The starting design is a 74-residue minibinder that lays two helices against a MIP18 family-like domain-containing protein from Solitalea. Every structure and binding effect here is computed rather than measured.

Target: MKIDLLNEKPFFIAELYEVLRDVIDPELGINVVDLGLIYNIEAGEDSKEINVTMTLSTPGCPMGQFITNSIWEKIKSIHADWQVDVNVVWEPEWSVDKISEHGRHQLGLE

Starting binder: QLYRSSRYIRRALVELEEALVELEEAGLLGRLSDRQVAIAERMYEGMSREDRREYGREMRRILRKIRRERARRQ

This is the structural model for those sequences.
């Protein structure tokens, strides 16, 4: 059937971005997606692996492990049988210009 | 001036829009689950006004079409 070829991965990835809007950076009070911390999400459907590539606002941030664990737990809550890796990278470096329009409105920066 | 942070989500949005267009061309929009439709709607609602204007027109049109088709089935 053609339906299996056309549609699942983009909806699967979109769902992951949507649920990660529930993960809040405790220092800024804004979700990690609107902060621009999530650089990429990839999924291997045959291997049942999800790889999140993200950054943090500062290297060595003590909240970094809390944030990465919260992301891992949130994804596991909807895909318990998938392997989930959350990878922190430092390139490209995060800056306040990565905050989304919604995030800036929440912060009152506009 | 475009915000650089939306670039990372834009790839996911572009792929989602392309999937919706392909499903529409195949006549398969009715096969989307309520959850898939809700996810697409929430991704669209999360777009900035500029992003919606630039590449959100097909997604907006298709989401409206889905709503009309589901309303007829009530």

The binder's first helix runs past target Y39, Y17, P10 and F11. Its second covers target F11, A14, E15 and E18. Each step mutates the best binder so far, the incumbent.

## Step 1: Histidine and serine

Problem: Does the Y8→H, L16→S variant hold the target more tightly?

Solution: Seemingly not; its predicted grip loosens greatly. In the first helix, Y8 rests on target Y39, and L16 on target P10 and F11. The variant has no reliable pose. Small, polar serine probably covers that hydrophobic patch poorly, though histidine may share the blame.

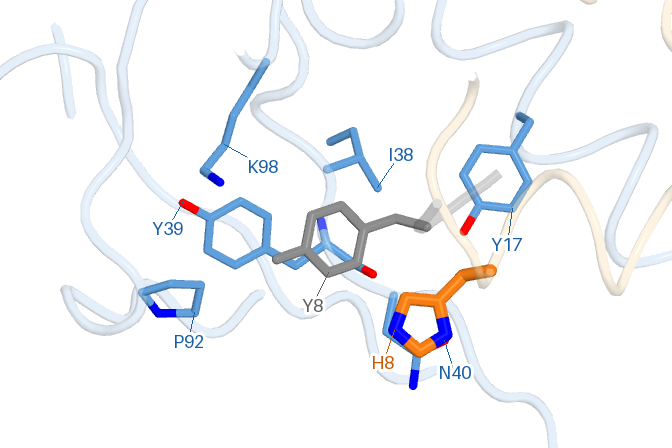
Y8→H near target Y39 and N40, with the old side chain gray, the new orange and the target blue. Throughout, dashed lines are the polar contacts of just the one model drawn; only those that persist from model to model count as bonds in the text.

## Step 2: Both helices

Problem: With R11→N, A12→L, R35→H and Q36→L, does the binder hold on any differently?

Solution: Yes, predicted binding is far weaker, and the pose is uncertain. Histidine may forfeit R35's salt bridge to target E15, while leucine could crowd target Y17, where little A12 fits.

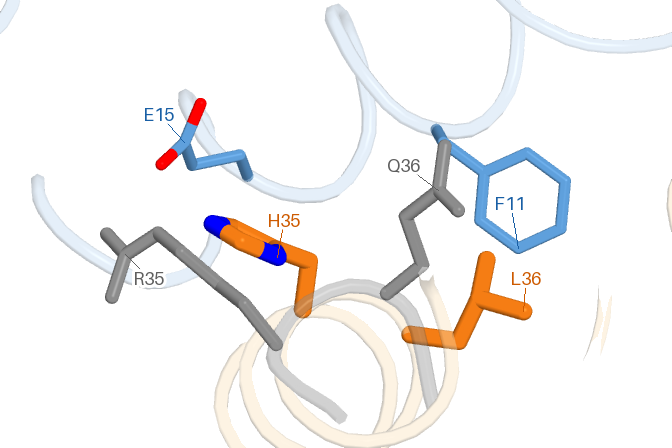
Q36→L and R35→H, overlaid on the earlier pose beside target F11 and E15.

## Step 3: New charges

Problem: Should we worry that Y3→P, L32→M, M43→D and S48→R might wreck binding?

Solution: Yes, binding is predicted to worsen sharply, with no dependable placement. In the second helix, M43 lies against target A14 and Y17. Aspartate would bring negative charge near target E18, one plausible cause among four mutations.

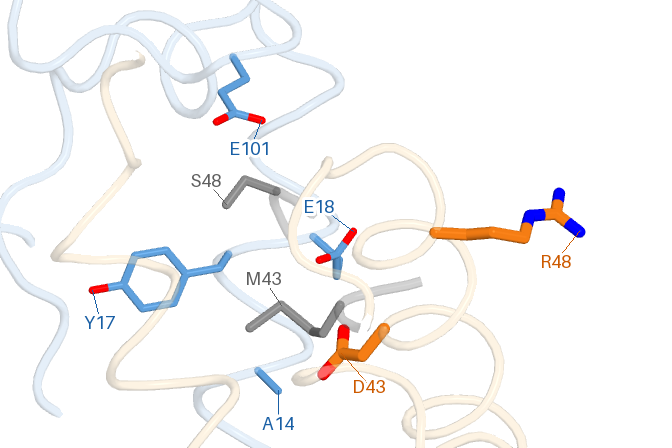
M43→D and S48→R with target A14, Y17, E18 and E101.

## Step 4: Methionine and tyrosine

Problem: Do A19→M and R42→Y tighten the grip?

Solution: Apparently not; the modelled grip is much looser. A19 touches target P10, whereas methionine also reaches target E8 and F11. Y42 still meets target E18. The binder shifts, L20 leaves target F11, and R49 loses its backbone hydrogen bond to target E101. Extra bulk may displace useful neighbours.

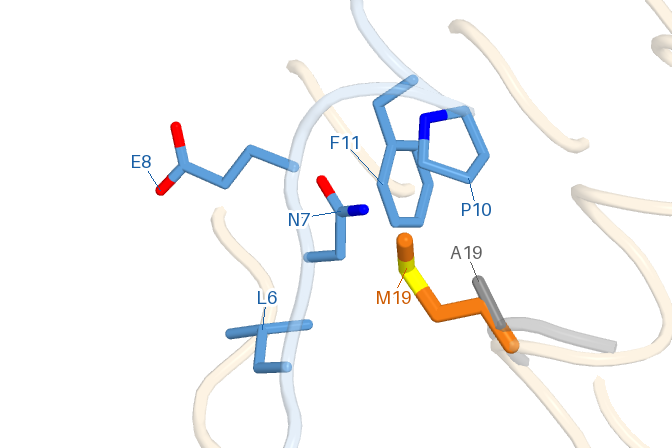
A19→M beside target E8, P10 and F11.

## Step 5: Branched side chains

Problem: Do A19→I and L23→V change the binder's hold?

Solution: Yes, it is expected to lose much of it. I19 stays on target P10, but position 23 trades target N7 and F11 for L5 and L6. In the shifted pose, loop residue L32 also leaves target F11, suggesting that uncovering this ring is costly.

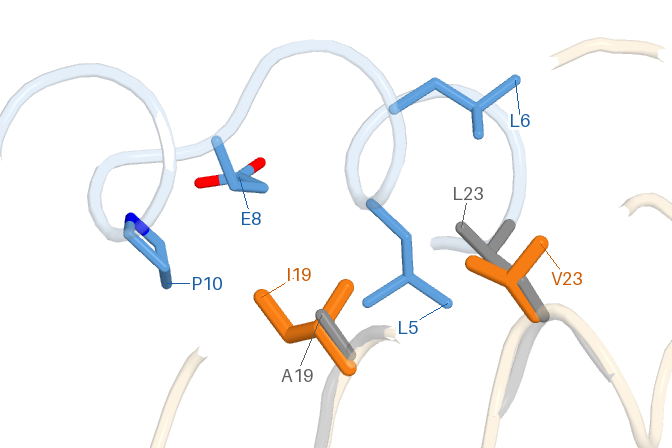
A19→I and L23→V near target L5, L6 and P10, with the old binder overlaid on the new pose.

## Step 6: Polar replacements

Problem: Are L32→T, R35→K, R42→N and G46→S cause for concern?

Solution: Yes, computed binding falls steeply, and no trustworthy pose emerges. Shorter side chains may miss the contacts L32 makes with target F11 and R42 with target E18. Lysine keeps R35's charge, though not its shape.

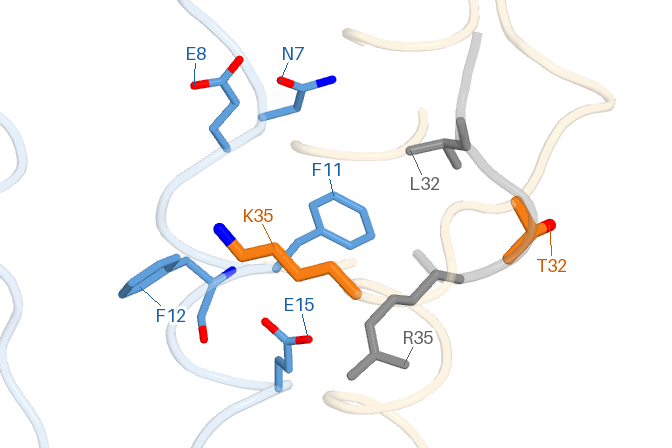
L32→T and R35→K, overlaid on the earlier pose near target F11 and E15.

## Step 7: Aromatic rings

Problem: Does a variant with A19→Y, Q36→W, I39→N and M47→T hold tighter?

Solution: Seemingly not; predicted binding is far poorer, and its position is unresolved. Large rings may not fit where A19 meets target P10 and Q36 meets target F11. Asparagine also removes I39's hydrophobic bulk beside target A14.

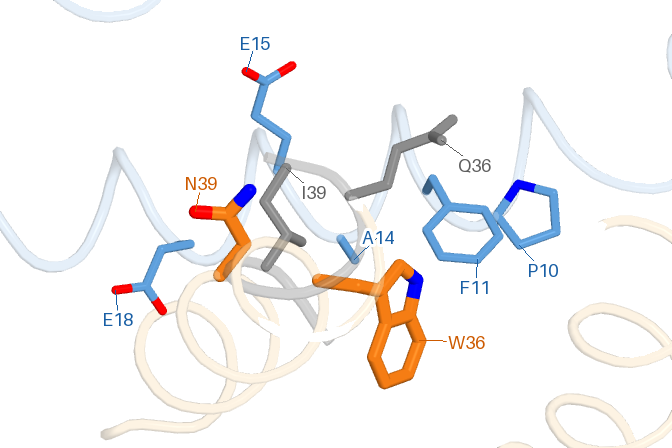
I39→N and Q36→W, overlaid on the earlier pose near target F11, A14 and E15.

## Step 8: Around the rim

Problem: Do R11→E, L23→I, R31→L and E45→A make a difference?

Solution: Not really; predicted binding is similar, so the starting design remains the incumbent. I23 keeps target F11 while exchanging target N7 for L6, and I39 now reaches that ring too. The other mutated positions make little or no contact before or after, which may explain their tolerance.

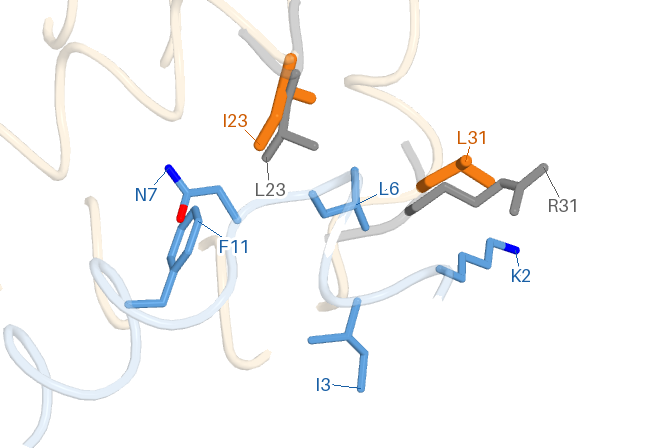
L23→I and R31→L near target L6, N7 and F11.

## Step 9: Tyrosine and lysine

Problem: Could L16→Y and R35→K damage binding?

Solution: Yes, the predicted loss is large. Y16 adds target A14 to leucine's contacts, and K35 keeps the salt bridge to target E15. Yet the binder moves: L32 and Q36 leave target F11, and S48 leaves target E101. New contacts from A19 and L23 apparently cannot compensate.

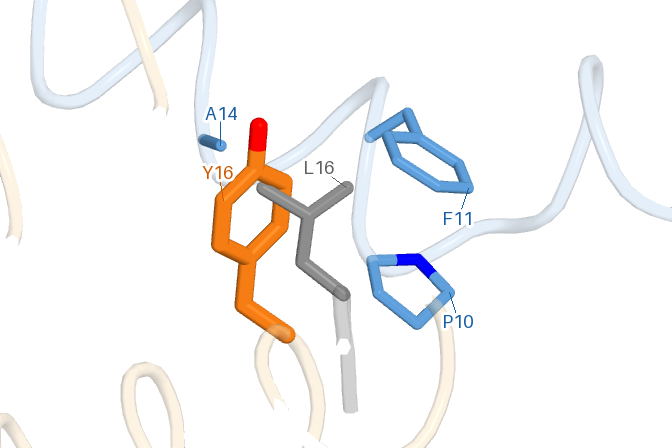
L16→Y against target P10, F11 and A14.

## Step 10: Smaller side chains

Problem: Do L16→G, A19→S, R35→L and I39→V strengthen the hold?

Solution: It seems not; the computed hold is far weaker, without a credible pose. Glycine removes the side chain covering target P10 and F11 and may destabilize the helix. Leucine cannot form a salt bridge with target E15.

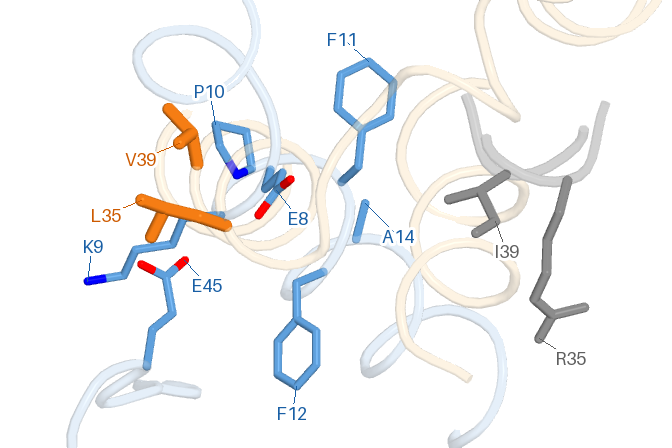
I39→V and R35→L, overlaid on the earlier pose near target F11 and A14.

## Step 11: Glutamine and threonine

Problem: With S5→Q and I39→T, does the binder hold on differently?

Solution: Yes, it is predicted to hold better, and becomes the incumbent. Loop position 5 only grazes the target either way. T39 keeps isoleucine's contacts with target A14 and E15, while M43 gains target E18. Threonine, branched but partly polar, may suit this mixed surface, though neither mutation is tested alone.

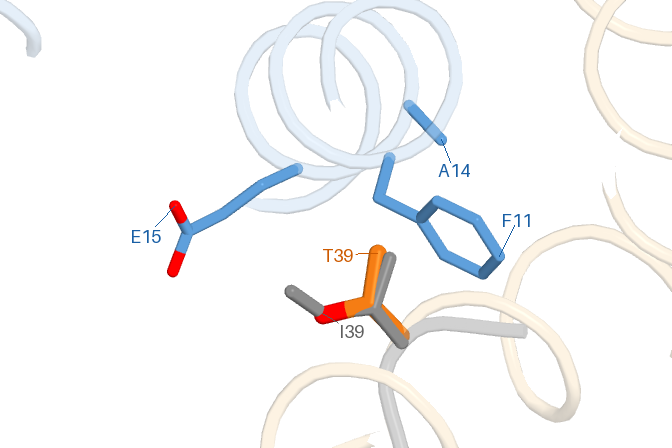
I39→T beside target F11, A14 and E15.

## Step 12: A loop and a helix end

Problem: Should L28→M and G46→N worry us?

Solution: No, they are expected to enhance binding, and both carry forward. M28 merely brushes target D4. Where G46 grazed target R21, N46 rests against it, hydrogen-bonds to target E18 and makes a backbone hydrogen bond with target H102. These polar contacts seem the likelier source of the gain.

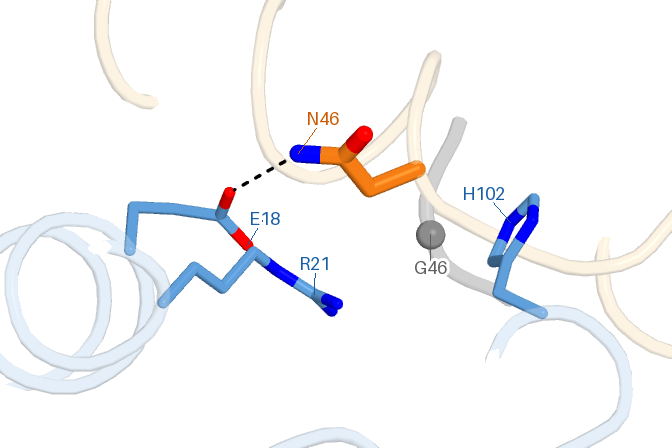
G46→N among target E18, R21 and H102.

## Step 13: Fewer polar groups

Problem: Does the Y3→V, L20→I, R35→Q, N46→L variant grip more tightly?

Solution: Seemingly not; its modelled grip slackens greatly. I20 keeps target F11, but V3 loses tyrosine's contacts with target E101, R104 and E110, and Q35 loses the salt bridge. L46 swaps hydrogen bonds for contact with target V33. The shifted pose gains salt bridges elsewhere, apparently too little compensation.

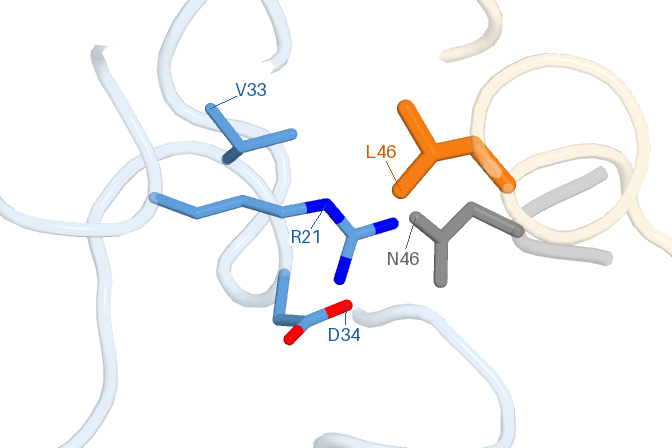
N46→L near target R21, V33 and D34, with the old binder overlaid on the new pose.

## Step 14: Leucines revisited

Problem: Do L16→I, L20→R, N46→G and S48→N alter the hold?

Solution: Yes, predicted binding drops heavily, and the binder cannot be placed reliably. Arginine brings charge to L20's hydrophobic seat on target F11, and glycine removes the amide facing target E18. Either could hurt.

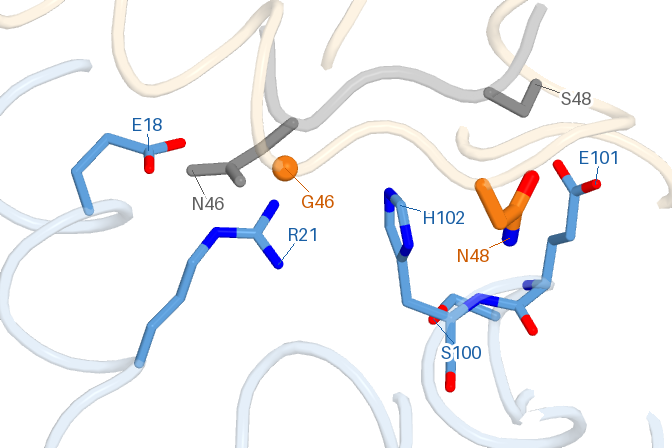
N46→G and S48→N, overlaid on the earlier pose near target E18, R21 and E101.

## Step 15: Along the first helix

Problem: Might R4→G, Y8→K, I9→L and E15→D spoil binding?

Solution: No, predicted binding improves, making this the incumbent. K8 keeps target Y39 and adds target N40, perhaps through its flexible reach. L9 stays on target Y17, and D15 settles against target P10, which the glutamate only skimmed. Position 4 remains unengaged. No single mutation can claim the gain.

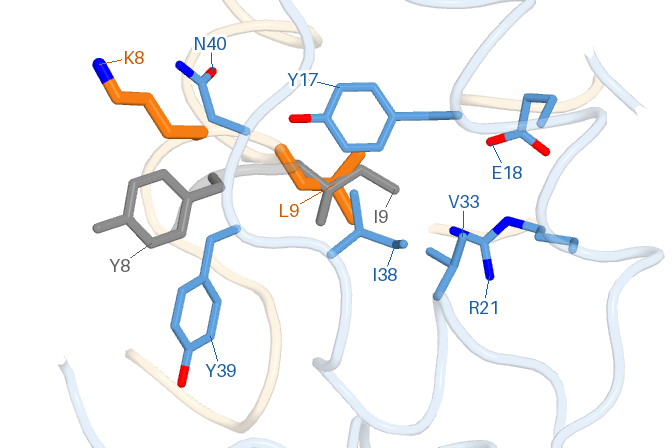
Y8→K and I9→L near target Y17, Y39 and N40.

## Step 16: The N-terminus

Problem: Do Q1→N and Y3→G give a tighter grip?

Solution: Seemingly not; the predicted grip stays similar, and the incumbent stands. Y3 no longer has a steady partner in the incumbent, nor does Q1 or either replacement. R49 regains its backbone hydrogen bond to target E101 without evident benefit.

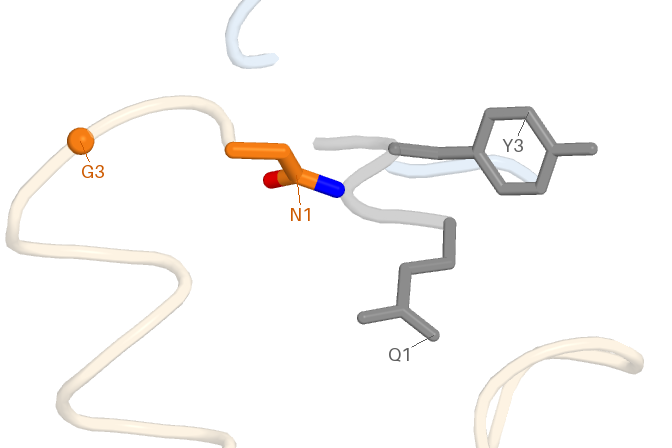
Q1→N and Y3→G, with the old binder overlaid on the new pose and no target residue close enough to draw.

## What this target wants

The best design comes from step 15 and is predicted to bind far better than the start. It carries R4→G, S5→Q, Y8→K, I9→L, E15→D, L28→M, I39→T and G46→N.

Final binder: QLYGQSRKLRRALVDLEEALVELEEAGMLGRLSDRQVATAERMYENMSREDRREYGREMRRILRKIRRERARRQ

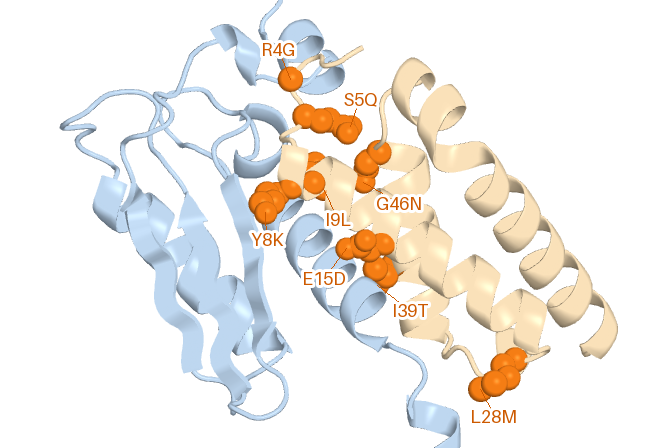
The final complex, with the target pale blue, the binder pale orange and mutated side chains as orange spheres.

The predictions favor a snug, largely aliphatic cradle around target P10 and F11, built from binder L16, L20, L23 and L32, with Q36 and a small A19. Binder L9 and A12 cover target Y17, K8 lies along target Y39 and N40, and M43 spans target A14 and E18.

Toward the target's charged residues, they favor polar partners: binder R35 pairing with target E15, compact T39 beside it, and N46 hydrogen-bonding to target E18.

Since mutations always come in groups, the cautions are inferences. The predictions favor avoiding bulk at binder position 19, tiny or aromatic replacements at 16, charge at 20 or 43, and loss of the polar contacts at 35 and 46.